Designing a minibinder against a Lichtheimia AD domain-containing protein

The chemical problem at this site is to cover hydrophobic side chains scattered over helices, loops and strands while leaving partners for the polar groups between them, including an exposed stretch of strand backbone. The target is an AD domain-containing protein from Lichtheimia, possibly just one domain of it, and the binder has 94 residues. All structures and binding effects here are computed and await experimental confirmation.

Target: MDIGDASNRLGYHVRVTLKGKGQDQCGFLYTVDPMSGNVVLLDCDNTPPNARVIMHHAIASVHVDTERCLGVKTMDAILQRTSFVCDDPAWLKTRRDALIKYLEKHRVPFRQDENDPVIHVLGRARVEPPYVVTSVFCDNSIIGKRVQELVMKLG

Starting binder: SRIYRILRELEKVEKAESGGNKEEKKIFIELLKRWIRFLIRVKNRRIVSFVNPDFSFKDRFEGFFEEFFEVFFEFFEKKAEKNEEKDEFFIFEF

Predicted starting complex, target first:
Amino acid sequence: MDIGDASNRLGYHVRVTLKGKGQDQCGFLYTVDPMSGNVVLLDCDNTPPNARVIMHHAIASVHVDTERCLGVKTMDAILQRTSFVCDDPAWLKTRRDALIKYLEKHRVPFRQDENDPVIHVLGRARVEPPYVVTSVFCDNSIIGKRVQELVMKLG
Amino acid sequence: SRIYRILRELEKVEKAESGGNKEEKKIFIELLKRWIRFLIRVKNRRIVSFVNPDFSFKDRFEGFFEEFFEVFFEFFEKKAEKNEEKDEFFIFEF
Repeated sequence: MDIGDASNRLGYHVRVTLKGKGQDQCGFLYTVDPMSGNVVLLDCDNTPPNARVIMHHAIASVHVDTERCLGVKTMDAILQRTSFVCDDPAWLKTRRDALIKYLEKHRVPFRQDENDPVIHVLGRARVEPPYVVTSVFCDNSIIGKRVQELVMKLG
Repeated sequence: SRIYRILRELEKVEKAESGGNKEEKKIFIELLKRWIRFLIRVKNRRIVSFVNPDFSFKDRFEGFFEEFFEVFFEFFEKKAEKNEEKDEFFIFEF
């Protein structure tokens, strides 16, 4: 998808077919990185909505639903509102508690200190506020990836 | 910060206009601004995932944002060098 086509189709629902065995990715076209061709979709079928970055080399084709459009301003408002939730102290507390419950459910060892918001997972990984994938710090790549997957599943 | 300043300068270039490929430049700048704003927002987001069928790309996930910003700044420096004879070039200098 070239940048001219992408610009004309912002806010439209698309289905991205991946190369190989990847499952189709659906969502509203939020933007395209014009330098790399990486595609950003906004998936509004989830609560809360989520964003997906699809790497350009993984894309086989893009199919646009010309009758289903969310609109650029509405997409921007959704993305911005979700970002503010991440900075909300009440949301952060709820997110932290959800992470702890998830770790307990799956019997993943963790440690939390009384006055430290950081959650220490598997003795090697640190999960800092706002407890999202980019908040995971680990010097062991295998453990780091596993913790990032856990955080991703949390929503 | 450096990213917000770049966005402001891109808006000035977009408004300044004039040139044979003005429409293509405008489209590119618009998409790039949206991409940069997206990256700033995902720094604090719970809802970003990456779709990559190539296993080797997964190993870069932890450094993704730092590497992206380095590539982004290199791109703008090279773009400014190619247009250095015009006043538009100085808008991208920081």

In the starting model, the binder's second helix lies across target I3, Y30, P34 and V40, while its first strand pairs with the target backbone from A51 to M55. Each candidate makes substitutions in the running best, initially this starting binder, and is compared with it.

1. F61V is predicted to leave binding about the same. Neither the phenylalanine nor the valine in this binder loop keeps a steady hold on the target, so there is probably little to lose. The binder moves somewhat, and its R34 reaches target L10. The starting binder remains the running best.

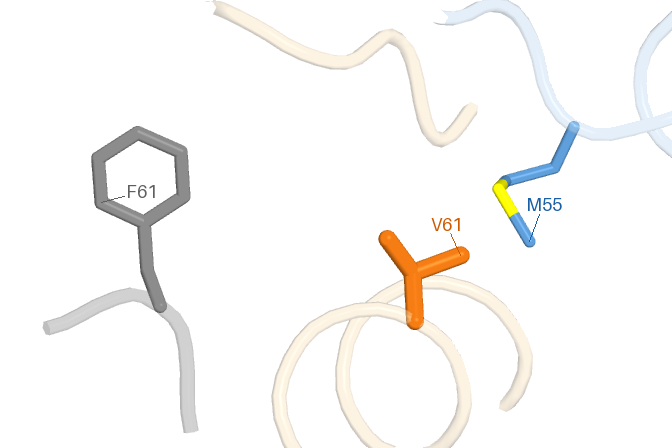
F61V near target M55, with the old binder laid onto the new pose; in close-ups the old side chain is gray, the new one orange and target residues blue. Only one of the repeated predictions is pictured each time, with dashes for its possible hydrogen bonds; the description keeps to bonds found in a majority of the models.

2. The variant with L31Y, R34K, P53I and F57Y is modelled as a much weaker binder. It cannot be placed reliably, so only the old contacts are informative. Binder L31 fits against target I3, L10 and P34; binder R34 forms a salt bridge with target D76 and a hydrogen bond to the Y30 backbone; binder F57 covers target M55. A bulkier ring at 31 or a lysine lacking arginine's spread of donors could be responsible. None is kept.

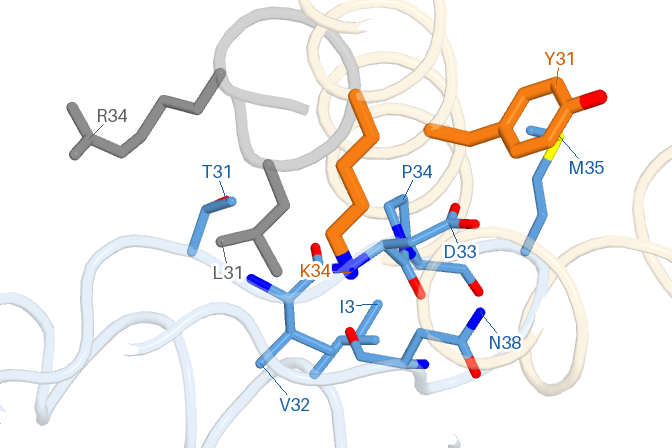
L31Y and R34K laid onto the earlier design's pose, near target I3, T31, D33 and P34.

3. The computed verdict on L31Q with N44Y is sharply reduced binding. Again no dependable complex emerges. Binder N44 has no lasting contact, so suspicion falls on the polar amide introduced where leucine meets target I3, L10 and P34, although the pair is not separated. Both are dropped.

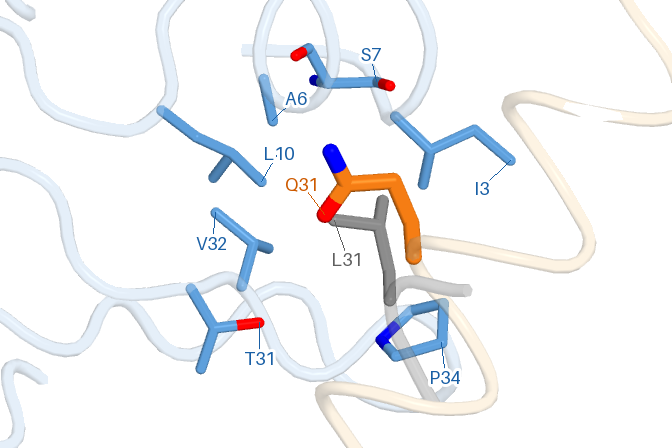
L31Q laid onto the earlier design's pose, among target I3, S7, L10 and P34.

4. After W35Y, the predicted affinity is far higher. The tyrosine, on the second helix, retains the tryptophan's contacts with target D33 and V40 and adds V32. Elsewhere, binder L31 reaches target S7 and binder F64 reaches target M55. The smaller ring plausibly lets the helix settle more closely, and its hydroxyl suits a partly polar patch. This becomes the running best.

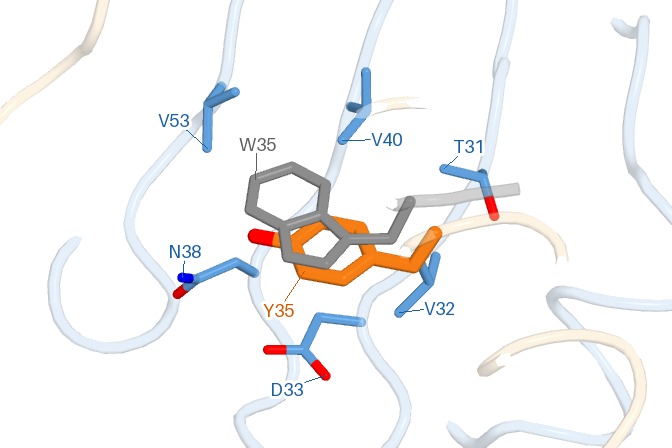
W35Y beside target V32, D33, N38 and V40.

5. With N21M and K43E, predicted affinity is improved. Neither position engages the target steadily before or after, so direct contacts do not explain the gain. The binder does adjust: its Y35 hydrogen-bonds to target N38, its L31 backbone to target T31, and its R34 touches target L10, while some contact with target S7 and L79 goes. Both substitutions join the running best.

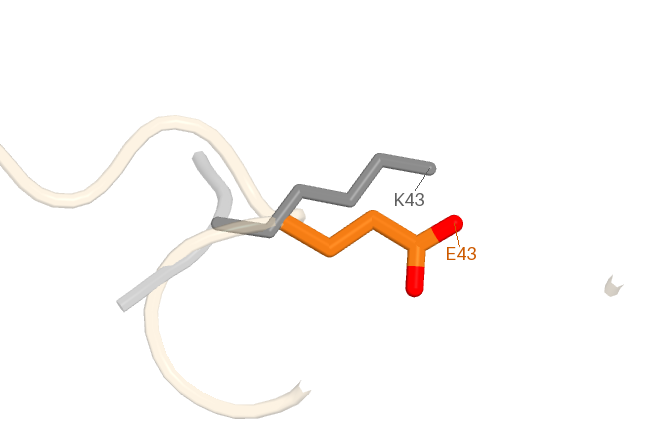
K43E, with no target residue close enough to be drawn.

6. F28Y and F76Q are predicted to make binding much worse. The new tyrosine still lies against target I3 and P34, but the glutamine on the third helix gives up the phenylalanine's contact with target M35. The binder slips and loses the hydrogen bond from its Y35 to target N38. Added polarity may suit this hydrophobic patch poorly. Neither is kept.

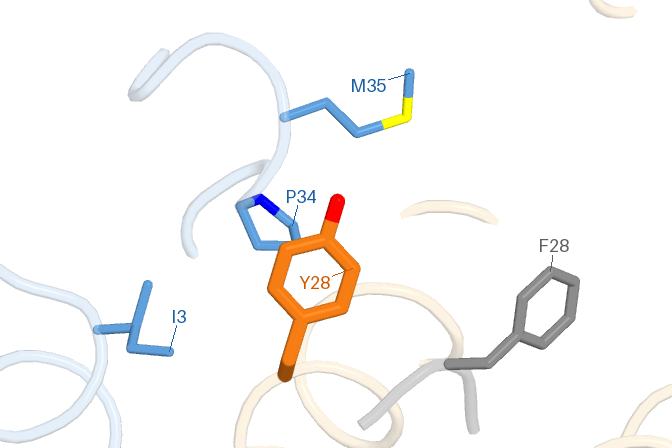
F28Y near target I3, P34 and M35, with the old binder laid onto the new pose.

7. Modelled with the target, the I27E, F28M, F50L and F76L variant looks far weaker. Binder E27 meets target S7 instead of I3, while M28 preserves contact with target I3 and P34. The leucines at 50 and 76 no longer reach target V53 and M35, respectively, and the binder moves. Thinner hydrophobic cover in several places is a likely cause. The set is discarded.

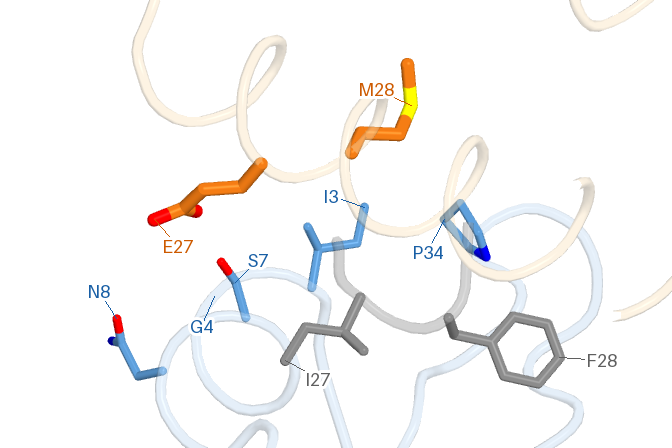
F28M and I27E near target I3, S7 and P34, with the old binder laid onto the new pose.

8. For E24K, I47R, V51I and D59E, the computed verdict is reduced binding. Binder R47 gains contact with target P48 and F84 and a backbone hydrogen bond with A51. Binder I51 preserves the strand pairing but loses target R52. Position 24 still only grazes target I3, and 59 stays clear. These contacts do not readily explain the decline, and the running best stands.

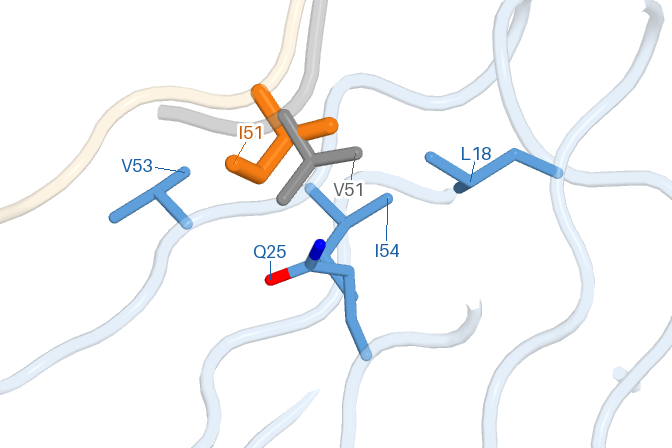
V51I beside target L18, Q25, V53 and I54, with the old binder laid onto the new pose.

9. After F28R and E67D, the expected affinity is much lower. The arginine still reaches target I3 and P34, but brings a charge to nonpolar partners, and the shorter acid at 67 loses faint contacts with target N38, M55 and H56. Binder I27 and L31 come away from target I3, and the bond from binder Y35 to target N38 breaks, suggesting an unseated helix. Neither is carried forward.

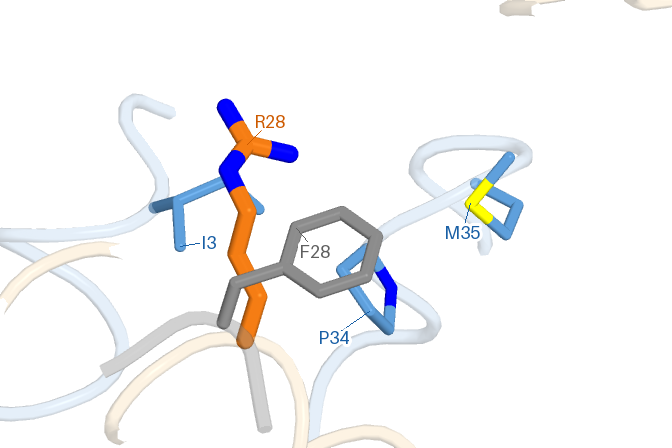
F28R beside target I3, P34 and M35.

10. With E24D, I27V, L31I and R34E, predicted affinity is severely compromised. No credible placement is found. An acid replaces the arginine paired with target D76, so repulsion is a reasonable suspect. The shorter valine and differently branched isoleucine may also fit less well around target I3. All are dropped.

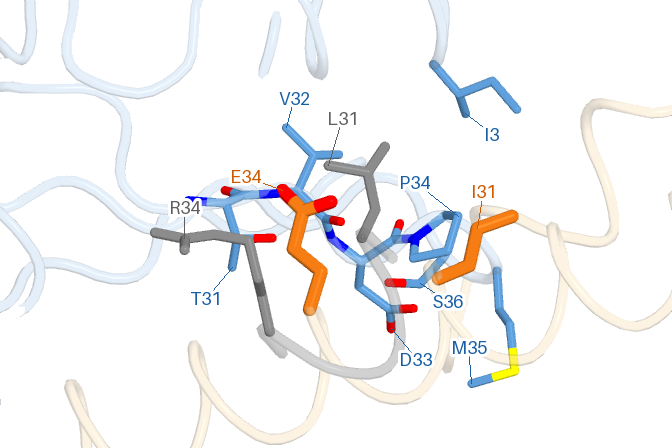
R34E and L31I laid onto the earlier design's pose, near target I3, T31, D33 and P34.

11. E24R is predicted to weaken binding greatly. Locally it looks attractive: where glutamate only brushes target I3, arginine rests against it and forms a salt bridge with target D2. But the binder shifts, its S49 and V51 lose their backbone hydrogen bonds to target V53, and V51 leaves target L18. The peripheral ion pair seems to come at the expense of strand pairing, and it is not kept.

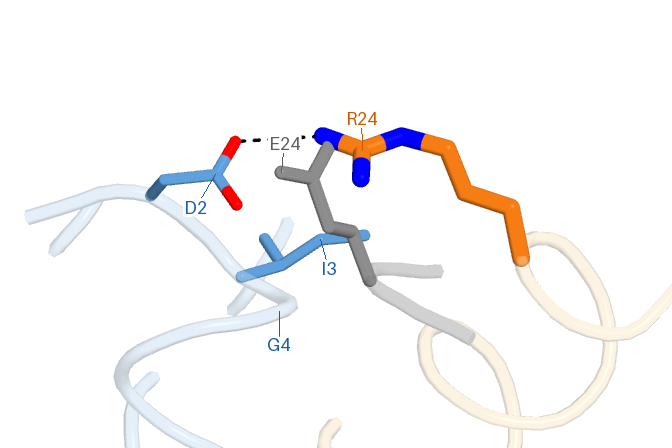
E24R near target D2, I3 and G4, with the old binder laid onto the new pose.

12. The R60F variant is modelled as about the same in binding strength. In place of an unengaged loop arginine, the ring contacts target V53 and M55. As the binder moves, its F38 gains target T31 and L79, but its I27 leaves target I3 and its L31 loses target L10 and the T31 hydrogen bond. Gains and losses apparently cancel, and the running best is unchanged.

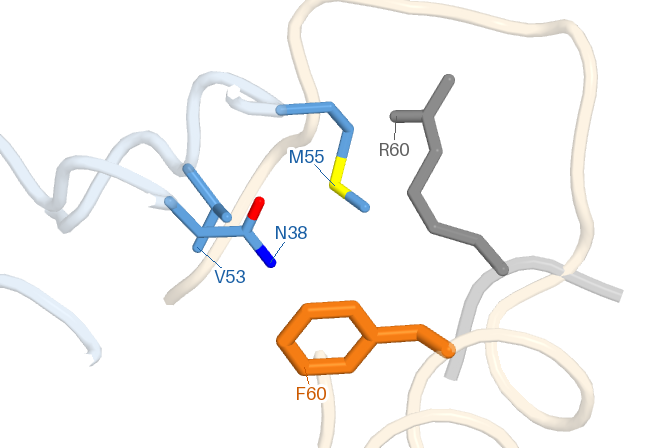
R60F near target N38, V53 and M55, with the old binder laid onto the new pose.

13. The computed verdict on F38I, R46L, I47P and V51I is improved binding. Binder I38 keeps target Y30 and V40 but gives up A51 and V53. Binder L46 stays against target S83 and adds a backbone hydrogen bond to T134. Binder P47 touches target V132 and bonds through its backbone to A51, while I51 retains the valine's contacts. Binder R41 also gains a hydrogen bond to target T82. Proline may stiffen the approach to the strand, but no substitution can take sole credit, and V51I also appears in candidate 8. This is the new running best.

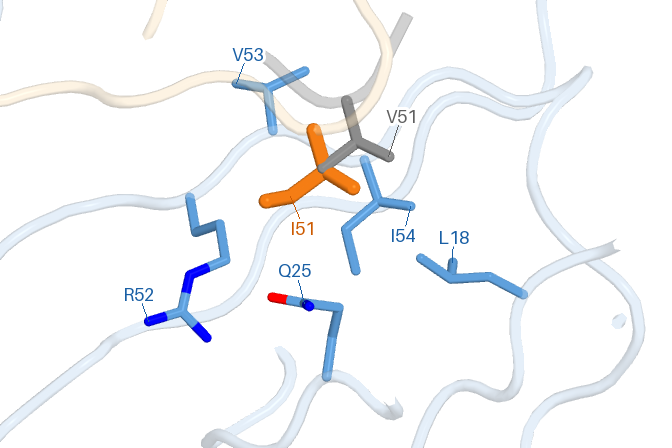
V51I among target L18, Q25, R52, V53 and I54, with the old binder laid onto the new pose.

14. After L31Y and F72L, predicted affinity is far lower. The tyrosine keeps the leucine's partners and adds hydrogen bonds to the backbone of target A6 and S7, and binder L72 still touches target M35. However, binder F28, R34 and Y35 lose contact with target M35, L10 and N38, respectively. The larger ring may displace its neighbours along the helix. Neither is kept.

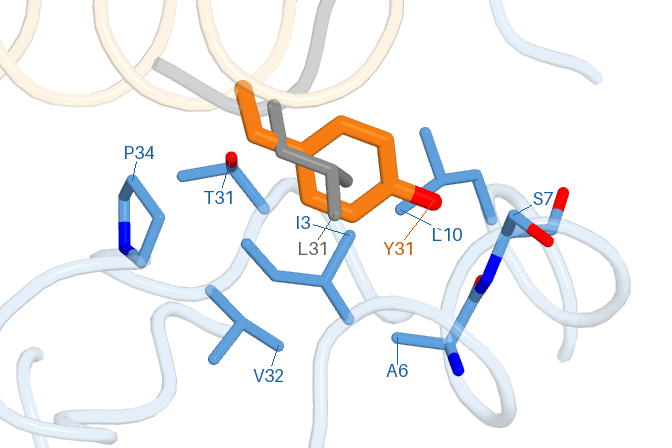
L31Y among target I3, A6, S7, L10 and P34.

15. With L31Y, R45N, P47M and D54T, expected affinity is heavily compromised. The tyrosine spreads onto target A6 and V32, while binder I27 loses target I3 and S7 and binder R34 again loses target L10, consistent with crowding. In the loop, binder N45 lacks the arginine's backbone bond to target T134, and M47 forfeits the proline's hold on target A51 and V132. Position 54 loses only a faint touch on target H57. The set is dropped.

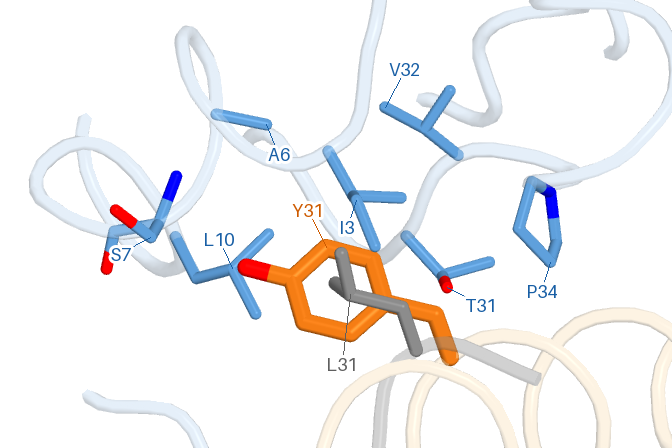
L31Y among target I3, A6, L10, V32 and P34.

16. V48L and E85K make little difference to predicted binding. The leucine on the binder's strand gains contact with target A51 and V53, but hydrogen bonds from binder positions 48 and 49 to target N50 disappear. Position 85 stays off the interface. This looks like an even exchange, and the running best stands.

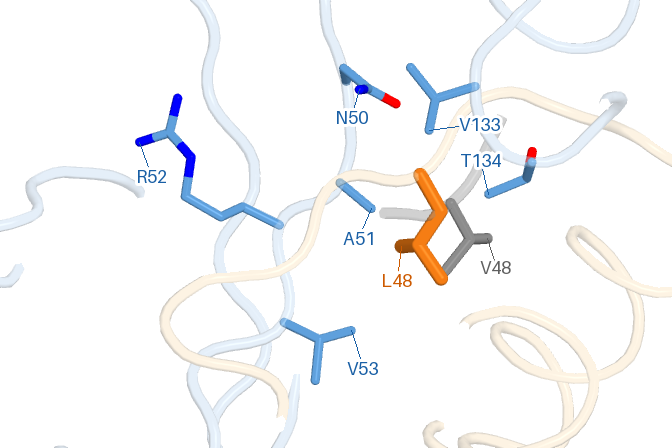
V48L near target N50, A51, V53 and V133.

17. The R41V, L46Y, R60W and F68N variant is modelled as a much weaker binder. Valine cannot replace the arginine's hydrogen bonds to target L79 and T82, and only grazes F84. Binder Y46 loses target S83 and T134, and binder N68 loses target M35. In the running best, binder R60 now pairs with target E128 and touches F137; tryptophan does neither. The binder shifts and its I51 loses the backbone bond to target M55. The damage is too widespread to assign, and none is kept.

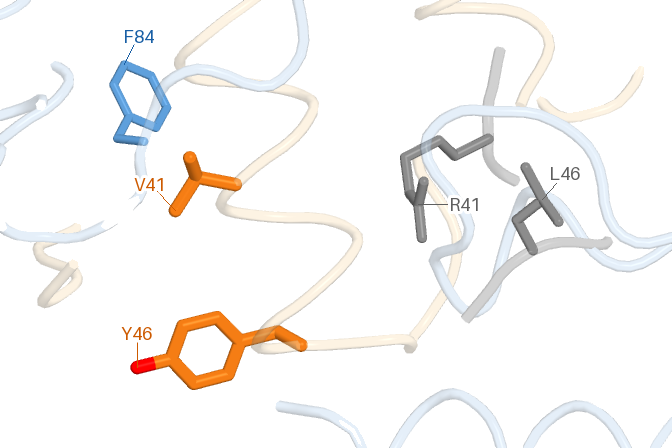
L46Y and R41V near target F84, with the old binder laid onto the new pose.

18. For I27L, R34E, F50S and F61R, the computed verdict is greatly reduced binding. The binder adopts a different placement altogether. Its L27 meets target V133 instead of I3 and S7, and its E34 bonds to target T134, abandoning Y30 and D76. Binder S50 and R61 lose the phenylalanines' contacts with target V53 and T134. As in candidate 10, charge reversal at 34 is a plausible but unisolated cause. The set is discarded.

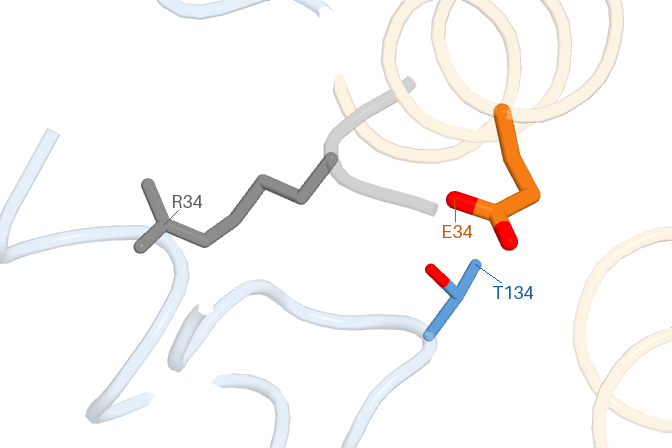
R34E beside target T134, with the old binder laid onto the new pose.

The best design overall is candidate 13, carrying N21M, W35Y, F38I, K43E, R46L, I47P and V51I. It is predicted to bind far better than the start, with a confidently modelled interface.

Final binder: SRIYRILRELEKVEKAESGGMKEEKKIFIELLKRYIRILIRVENRLPVSFINPDFSFKDRFEGFFEEFFEVFFEFFEKKAEKNEEKDEFFIFEF

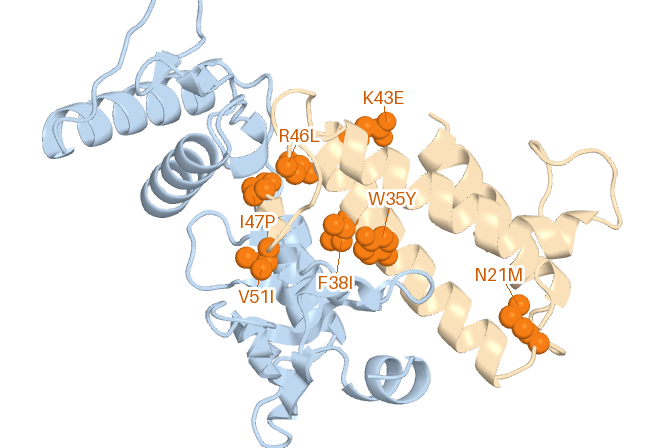
The whole final complex, with the target pale blue, the binder pale orange and side chains that differ from the start as orange spheres.

The predictions favor a binder that seats its helix and pairs its strand at the same time. On the helix, they favor hydrophobic I27, F28 and L31 against target I3, L10, P34 and M35, R34 for target D76 and the Y30 backbone, and R41 for target L79 and T82. Tyrosine at 35, beside target D33, N38 and V40, is the only gain traced to a single substitution, while isoleucine appears sufficient at 38. The favored loop has L46 and P47 leading into a strand whose S49 and I51 pair with the backbone of target A51, V53 and M55. Binder F50 covers target V53, and the third helix's phenylalanines cover target M35.

The predictions disfavor polar, charged or bulkier replacements around target I3 and P34, an acid at binder position 34, and loss of aromatic cover on target M35, though this evidence comes from combined substitutions. They also disfavor arginine at binder position 24, where a new salt bridge appears to cost the backbone pairing at the centre of the interface.